# Editing a nanobody against SsaM

The target is the bacterial secretion system apparatus protein SsaM.

Target sequence: MDWDLITERNIQLFIQLAGLAERPLATNMFWRQGQYETYLNYHNGRIHLCQILKQTFLDEELLFKALANWKPAAFQGIPQRLFLLRDGLAMSCSPPLSSSAELWLRLHHRQIKFLESQCVHG

Starting nanobody, numbered sequentially: EVQLVESGGGLVQPGRSLTLSCAASGSTSSNDIEGWYRQAPGKQRELVAAIYRTKTYYADSVKGRFTISRDNAKNSIYLQMNSLRPEDTALYYCARTPFENLNKTYWGQGTQVTVSS

Modelled complex:
């Protein structure tokens, strides 16, 4: 473990607020909720948040929709990375050092909302 | 580093046509999504048309009137704009977006298209 008590509390608070299943804390954590996979990783004081919306069949229309719906202000200036995986559309970011669990929660929800708006449910 | 140079904008009457061109140079990739965006005064920039490999996309407002194409030999994309309307008036931007990172979109300088009597 290379984090302090403040970091530990922030991770615990994020998990609670996001409604994720509680589990032993680790530097790399993963949850599955329906078609969503949520990753929270910690390295050198930085949190990396990643959301993957799993899809059975993917095509370029997901990327075109993501580009068409891209709104830079929606993520509080935190750069987002978007990837088309074989079985999903993924979005990730690294919030600033010493950022709060509340910021992580807002980014988590905005990632989910953005991914939902791109996908055809089915 | 990617540099994009746009041309072809201008003032035209409603119902007429224009062709926009965008030449790319630098470290381009076949995995880049290439496209045209536009921004009218007071409005958000919107994606108008895009091309990725053999697939194309058009905003609903331009389907059937606009056509995007690519010339691989010239490393260029084009936007053929037919049946232009006053609401097509905007600053048009060429863009390239790496497949793996939407925040790394490269932009051209923009070319003005004005559709007015």
């Amino acid at each position: 473990m290379d984090w302090d008590l403040i970091t530990e509390r922030n991770i615990q608070l994020f998990i609670q607020l996001a409604g994720l299943a509680e589990r032993p804390l680790a530097t790399n954590m993963f949850w599955r909720q329906g078609q969503y996979e949520t990753y929270l990783n910690y390295h050198n004081g930085r949190i990396h948040l990643c959301q993957i919306l799993k899809q059975t069949f993917l095509d370029e229309e997901l990327l075109f929709k993501a580009l068409a719906n891209w709104k830079p202000a929606a993520f509080q200036g935190i750069p987002q990375r978007l990837f088309l995986l074989r079985d999903g559309l993924a979005m990730s970011c690294s919030p600033p050092l010493s950022s709060s669990a509340e910021l992580w929660l807002r980014l988590h929800h905005r990632q989910i909302k953005f991914l939902e708006s791109q996908c055809v449910h089915g | 580093e990617v540099q994009l140079v746009e041309s072809g904008g201008g003032l035209v009457q409603p119902g007429r046509s224009l062709t926009l061109s965008c030449a790319a140079s630098g470290s381009t990739s076949s995995n880049d999504i290439e496209g045209w965006y536009r921004q009218a005064p007071g409005k958000q920039r919107e994606l108008v048309a895009a091309i990725y490999r053999t697939k194309t996309y058009y905003a609903d407002s331009v389907k059937g009137r606009f056509t995007i194409s690519r010339d691989n030999a010239k490393n260029s994309i084009y936007l053929q704009m037919n049946s232009l309307r006053p609401e097509d008036t905007a600053l048009y931007y060429c863009a390239r977006t790496p497949f793996e990172n939407l925040n790394k979109t490269y932009w051209g300088q923009g070319t003005q298209v004005t559709v007015s009597s």

All structures and binding effects here are computed, and none has been tested experimentally.

## Step 1: His101 and Met103

The nanobody's CDR3 loop takes histidine in place of Asn101, which grazes SsaM's Arg81 and Leu82, and methionine in place of Asn103, which hydrogen-bonds to the target's Gln80 backbone.

The pair ranks worse than the starting design, which remains the template. His101 bonds to target Arg81 and Met103 rests against Trp70, but methionine's side chain cannot replace the Gln80 bond, a plausible cost.

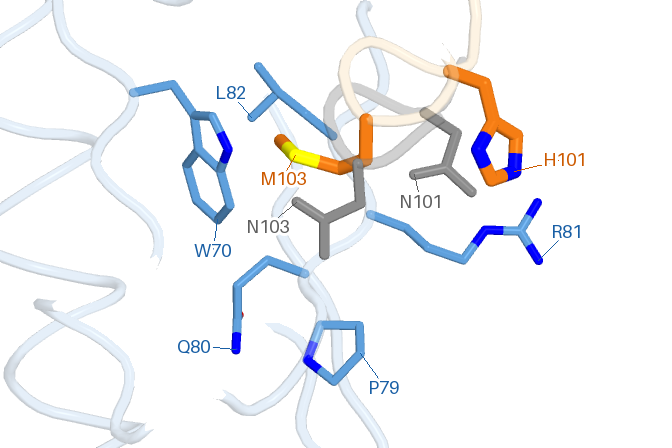
His101 and Met103 (orange) and the old side chains (gray) near target Trp70, Gln80 and Arg81 (blue). Only one of the repeated predictions is pictured each time, with dashes for its possible hydrogen bonds; a bond that most other predictions lack is treated as absent in the text.

## Step 2: Leu99

Leucine goes in place of Phe99, a CDR3 residue lying against target Leu63 and Leu84.

The ranking is essentially unchanged, and the template stays. Leu99 reaches only Leu63, suggesting that the aromatic ring is dispensable.

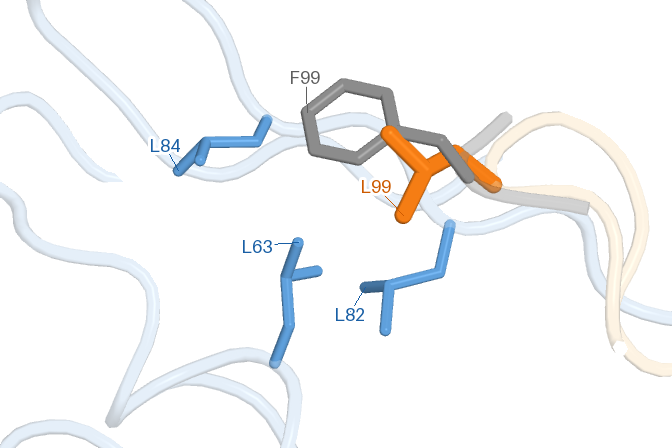
Leucine in place of Phe99, near target Leu63 and Leu84.

## Step 3: Val52 and Gln57

CDR2 takes valine in place of Tyr52 and glutamine in place of Tyr57. Both tyrosines touch target Phe64, and Tyr52 also meets Glu60.

The variant ranks far worse. The model cannot place it reliably, perhaps because Phe64 loses two aromatic partners at once.

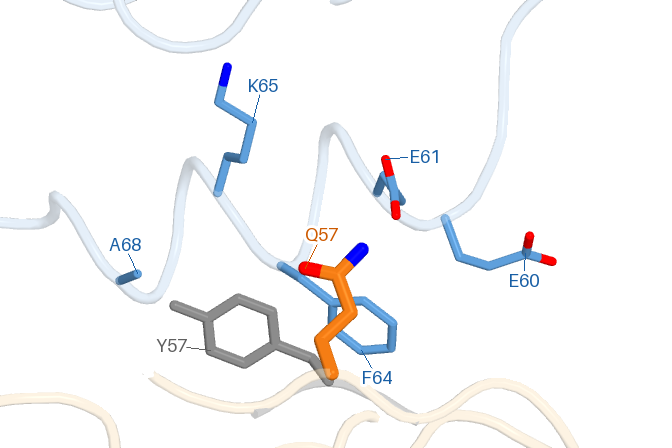
Gln57 overlaid on the template's pose, near target Phe64.

## Step 4: Val33 and Pro100

Valine goes in place of Ile33, which contacts target Leu63, Phe64 and Leu67 from CDR1. Proline goes in place of Glu100, which skims target Leu82 and Phe83 from CDR3.

This design ranks better and becomes the template. Val33 keeps the same partners, while Pro100 meets Phe83 and forms a backbone bond with Leu82. The nanobody's Leu102 gains backbone bonds to target Trp70 and Gln80. Proline may usefully stiffen the loop, though either edit could be responsible.

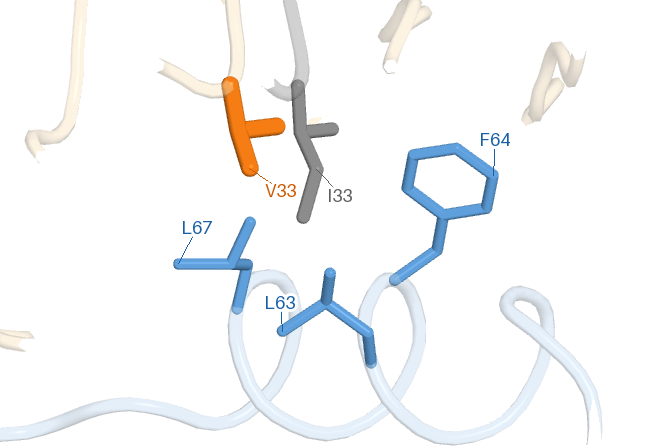
Valine in place of Ile33, near target Leu63, Phe64 and Leu67.

## Step 5: Ile50 and Gln101

The edits are isoleucine in place of Ala50, a CDR2 contact for target Phe64, and glutamine in place of Asn101, which brushes target Gln80 and Arg81.

By the model, binding is far less likely, and no dependable pose emerges. Isoleucine may crowd Phe64, but its effect is not isolated.

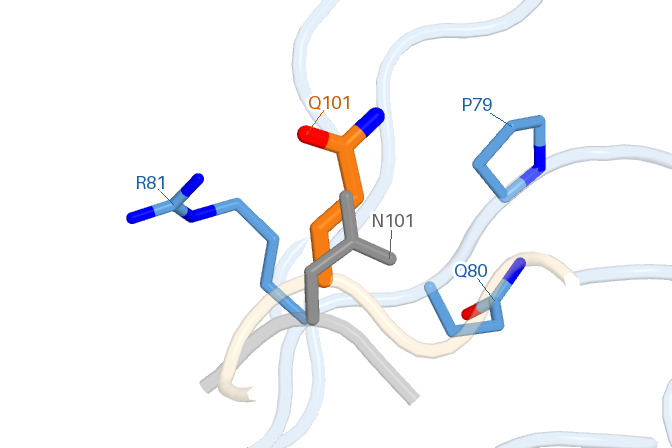
Glutamine in place of Asn101, near target Gln80 and Arg81.

## Step 6: Ile55

CDR2 receives isoleucine in place of Lys55, which lies against target Glu60 and Phe64.

The modelled interaction gets weaker. Ile55 touches both residues, but the nanobody's Tyr52 loses Glu60. Lysine's positive charge probably suits this acidic neighbor better.

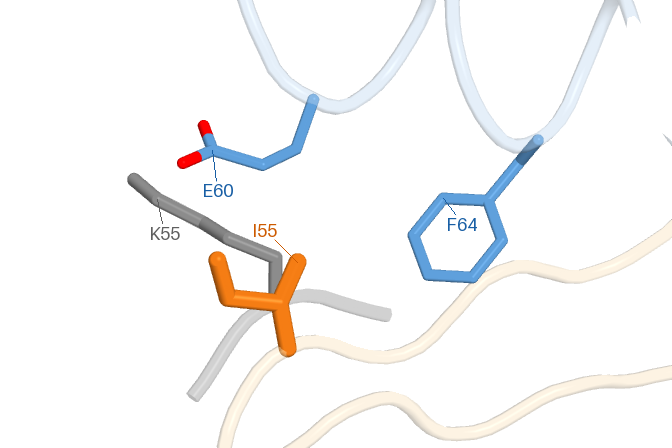
Isoleucine in place of Lys55, near target Glu60 and Phe64.

## Step 7: His52 and Val100

Histidine goes in place of Tyr52, which touches target Glu60, Leu63 and Phe64, and valine in place of Pro100, which meets target Phe83 and bonds to Leu82.

The variant underperforms in silico. His52 hydrogen-bonds to Glu60 but loses Leu63. Val100 keeps Phe83, yet CDR3's backbone bonds to target Trp70, Gln80 and Leu82 disappear, possibly reflecting a looser loop.

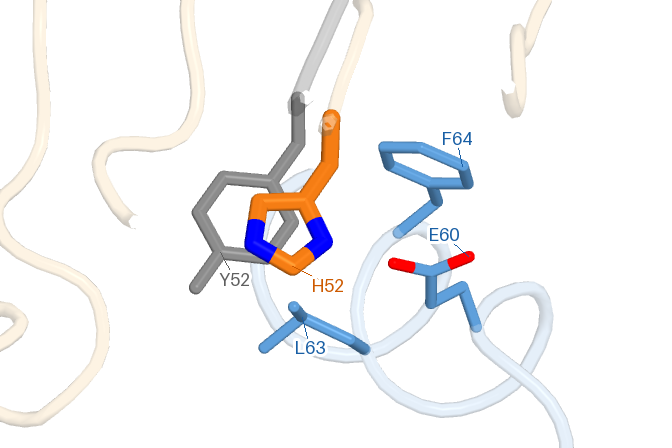
Histidine in place of Tyr52, near target Glu60, Leu63 and Phe64.

## Step 8: Asn57

The only edit is asparagine in place of Tyr57, a partner of target Phe64.

It ranks far worse, leaving no trustworthy pose. The likely reason is that a short amide cannot cover Phe64 as tyrosine's broad ring does.

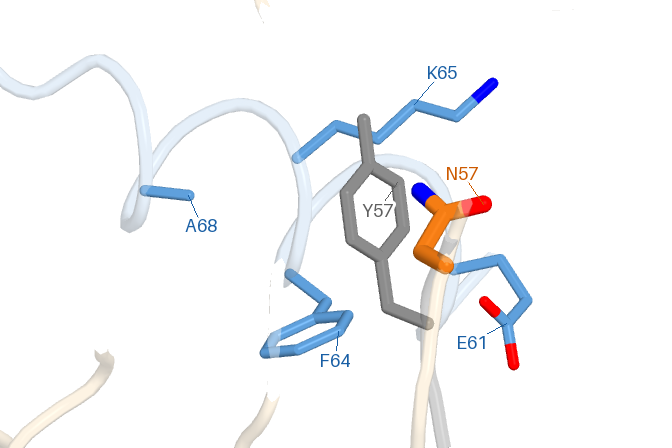
Asparagine in place of Tyr57, near target Phe64 and Ala68.

## Step 9: Leu51 and Arg57

CDR2 takes leucine in place of Ile51, which hardly reaches target Phe64, and arginine in place of Tyr57, which sits against it.

The modelled interaction gets much weaker. Leu51 stays peripheral, while Arg57 touches Phe64 and forms a salt bridge with target Glu61. Framework Leu47 loses target Leu67. A charge pair seems a poor substitute for aromatic packing here.

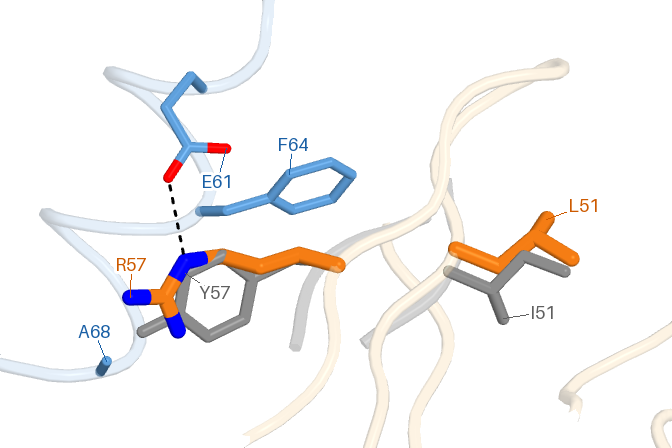
Leu51 and Arg57 near target Glu61 and Phe64.

## Step 10: Met97 and Ser102

CDR3 takes methionine in place of Thr97 and serine in place of Leu102. Both original residues touch target Leu67, and Leu102 also nestles against Trp70 and Leu82.

The design underperforms badly in silico, and its placement is uncertain. Serine may leave a hydrophobic patch uncovered, or methionine may crowd it.

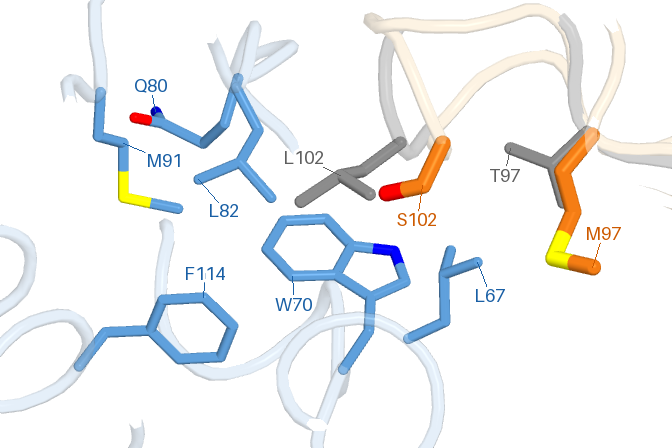
Met97 and Ser102 overlaid on the template's pose, near target Leu67, Trp70 and Leu82.

## Step 11: Gln103

Glutamine goes in place of Asn103, which touches target Trp70 and Pro79 and bonds to Gln80's backbone.

The result ranks worse. Gln103 only skims the target and loses the bond, suggesting that one extra carbon pushes the amide out of position.

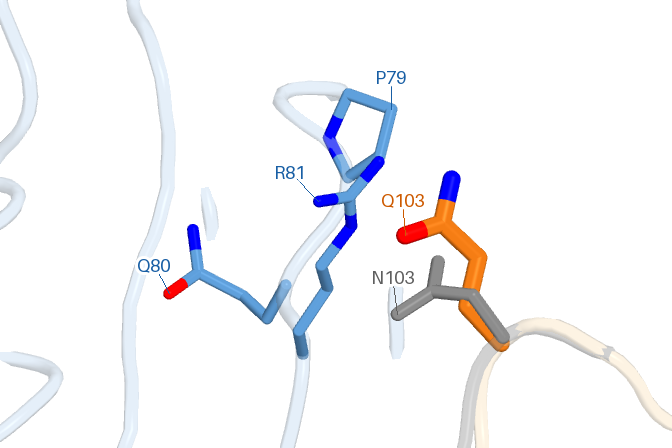
Gln103 near target Pro79, Gln80 and Arg81, with the template overlaid on the new pose.

## Step 12: Ser54 and Ser103

Serine goes in place of both Thr54, a CDR2 residue without a stable target contact, and Asn103, the partner of target Trp70, Pro79 and Gln80.

The pair outperforms the template in silico and is carried forward. Ser103 touches target Trp70, Arg81 and Leu82 and bonds to the Gln80 and Leu82 backbones. The nanobody's Pro100 shifts its backbone bond to target Leu84. A shorter side chain probably lets the loop settle against this strand, though Ser54, still without steady contacts, could contribute indirectly.

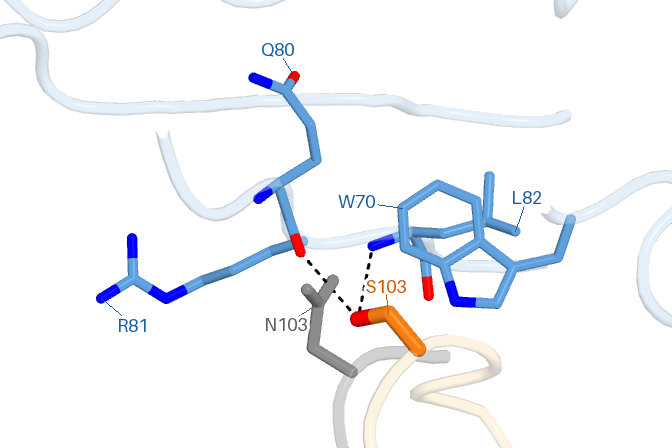
Ser103 near target Trp70, Gln80 and Leu82, with the previous template overlaid on the new pose.

## Step 13: Ser99 and Asn103

This step puts serine in place of Phe99, which contacts target Leu63 and Leu84, and asparagine in place of Ser103, which bonds to target Gln80 and Leu82.

Binding becomes less likely, by the model. Ser99 has no lasting contact, and Asn103 bonds to target Trp70 and Gln80 but loses Leu82. Both losses could matter.

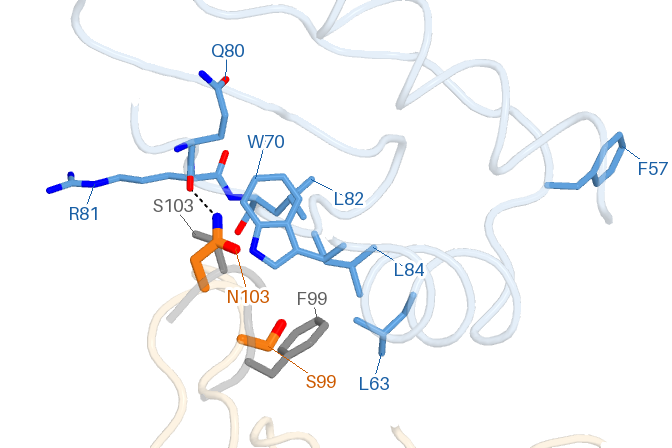
Ser99 and Asn103 with target Leu63, Trp70, Leu82 and Leu84.

## Step 14: Val101 and Gly103

Valine goes in place of Asn101, now against target Phe83, and glycine in place of Ser103, the link to target Gln80 and Leu82.

This ranks far worse. Val101 moves to target Arg81, and Gly103 merely grazes Trp70. Losing serine's hydroxyl while adding flexibility may unsettle the loop.

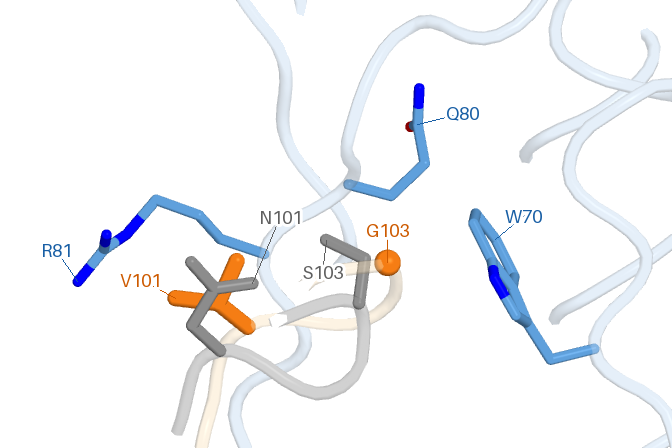
Val101 and Gly103 near target Trp70 and Arg81, with the template overlaid on the new pose.

## Step 15: Asp100 and Asp101

Aspartate goes in place of both Pro100, backbone-bonded to target Leu84, and Asn101, which touches target Phe83.

The modelled interaction weakens. Asp100 loses the backbone bond, and Asp101 meets target Arg81 without forming a salt bridge. Two negative charges probably suit this largely hydrophobic strand poorly.

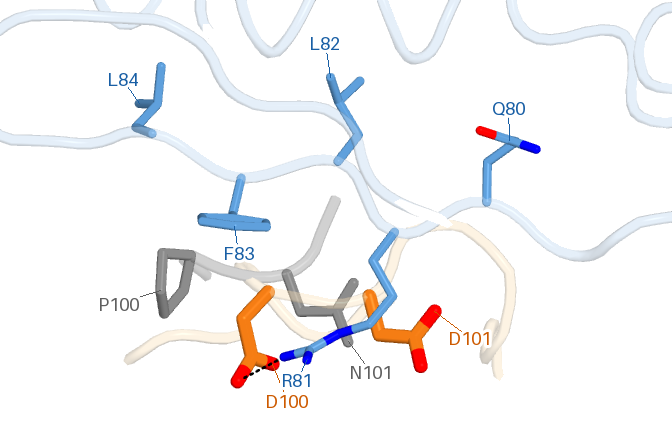
Asp100 and Asp101 near target Arg81, Phe83 and Leu84.

## Step 16: Ile99 and Thr103

The loop takes isoleucine in place of Phe99, beside target Leu63 and Leu84, and threonine in place of Ser103, bonded to target Gln80 and Leu82.

The ranking holds level, so the template stays. Ile99 keeps both leucine contacts, and Thr103 keeps the Leu82 bond, though not the Gln80 one. Preserving a hydrophobic group and a hydroxyl apparently suffices.

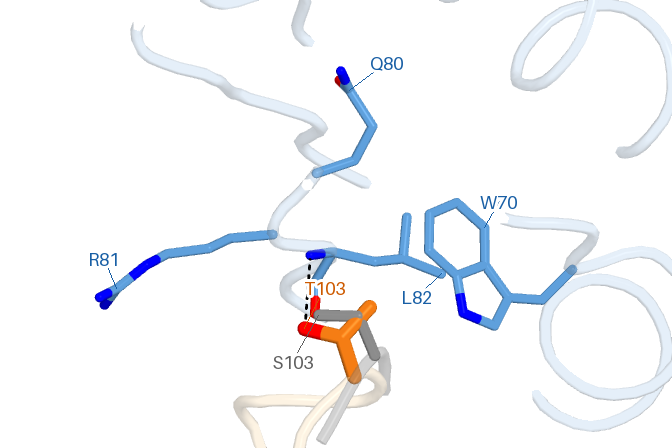
Threonine in place of Ser103, near target Trp70 and Leu82.

## Step 17: Ile99 and Trp101

Isoleucine in place of Phe99, the contact for target Leu63 and Leu84, now accompanies tryptophan in place of Asn101, the contact for target Phe83.

This combination ranks worse. Ile99 retains only Leu63, and Trp101 lies against target Arg81. Since isoleucine is tolerated in step 16, the bulky tryptophan is the likelier cause.

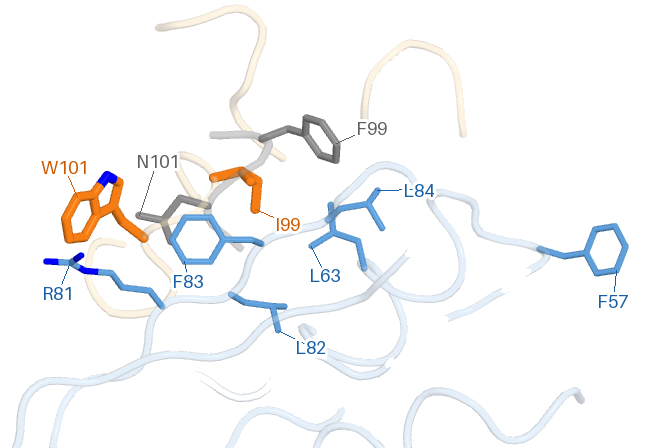
Ile99 and Trp101 with target Leu63, Arg81 and Phe83.

## Step 18: Leu99

Leucine in place of Phe99 returns on the current template, where the ring touches target Leu63 and Leu84.

The modelled interaction gets stronger, making this the template. Leu99 contacts only Leu63, but nanobody Tyr57 gains target Ala68, and Pro100 gains target Phe83. The same edit is neutral in step 2, so its benefit seems to depend on the edits adopted since.

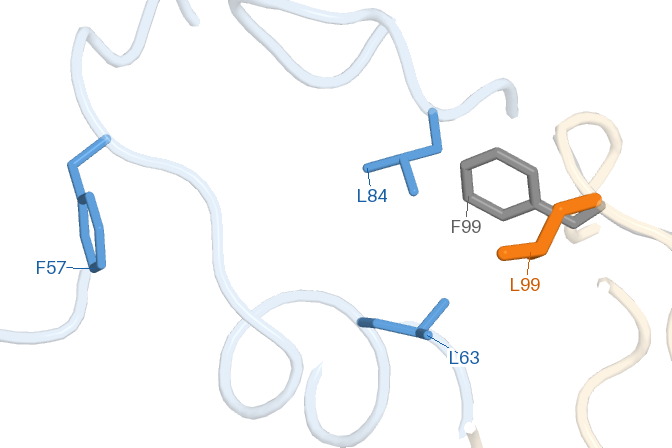
Leucine in place of Phe99, near target Phe57, Leu63 and Leu84.

## Step 19: Met50 and Phe101

Methionine goes in place of Ala50, against target Phe64, and phenylalanine in place of Asn101, against target Phe83.

The variant underperforms in silico. Phe101 shifts to target Arg81, and Met50 adds target Leu67, while the nanobody's Val33, Leu47 and Tyr57 lose contacts on that helix. Methionine may be displacing its neighbors.

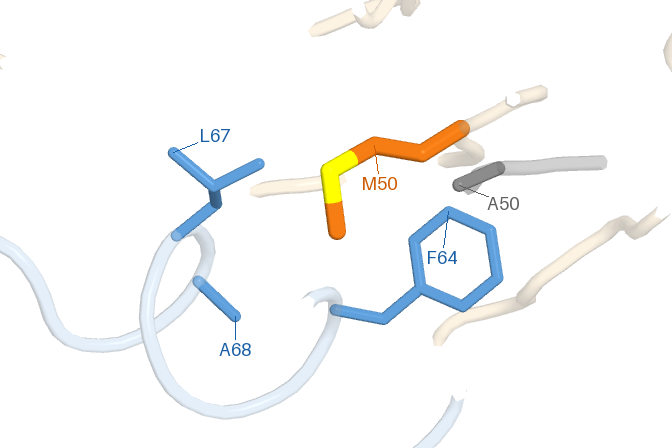
Methionine in place of Ala50, near target Phe64 and Leu67.

## The resulting design

The best design comes from step 18 and carries Val33, Ser54, Leu99, Pro100 and Ser103. It ranks far better than the start, with moderate confidence in its predicted interface.

Final sequence: EVQLVESGGGLVQPGRSLTLSCAASGSTSSNDVEGWYRQAPGKQRELVAAIYRSKTYYADSVKGRFTISRDNAKNSIYLQMNSLRPEDTALYYCARTPLPNLSKTYWGQGTQVTVSS

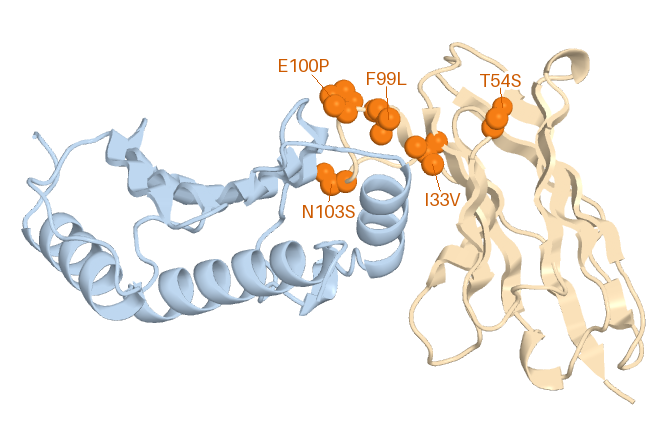
The final complex, with SsaM pale blue, the nanobody pale orange and the edited side chains as orange spheres.

## What SsaM wants from a binder

On SsaM's helix, the predictions favor hydrophobic cover for Leu63, Phe64, Leu67 and Ala68. The nanobody supplies it through Val33, Leu47, a small Ala50, Tyr52, Tyr57, Leu99 and Leu102, with the clearest evidence for keeping the aromatic Tyr57. Its Lys55 is preferred over isoleucine beside target Glu60.

Along the target's Gln80 to Leu84 stretch, they favor a CDR3 that hydrogen-bonds to the backbone, with proline at 100, asparagine at 101 and a small hydroxyl side chain at 103.

They disfavor replacing the CDR2 tyrosines, enlarging nanobody positions 50 or 101, putting serine at 99 or 102, adding aspartates at 100 and 101, and using glycine or a long side chain at 103. Most of these warnings come from paired edits, so the blame on any one residue is tentative.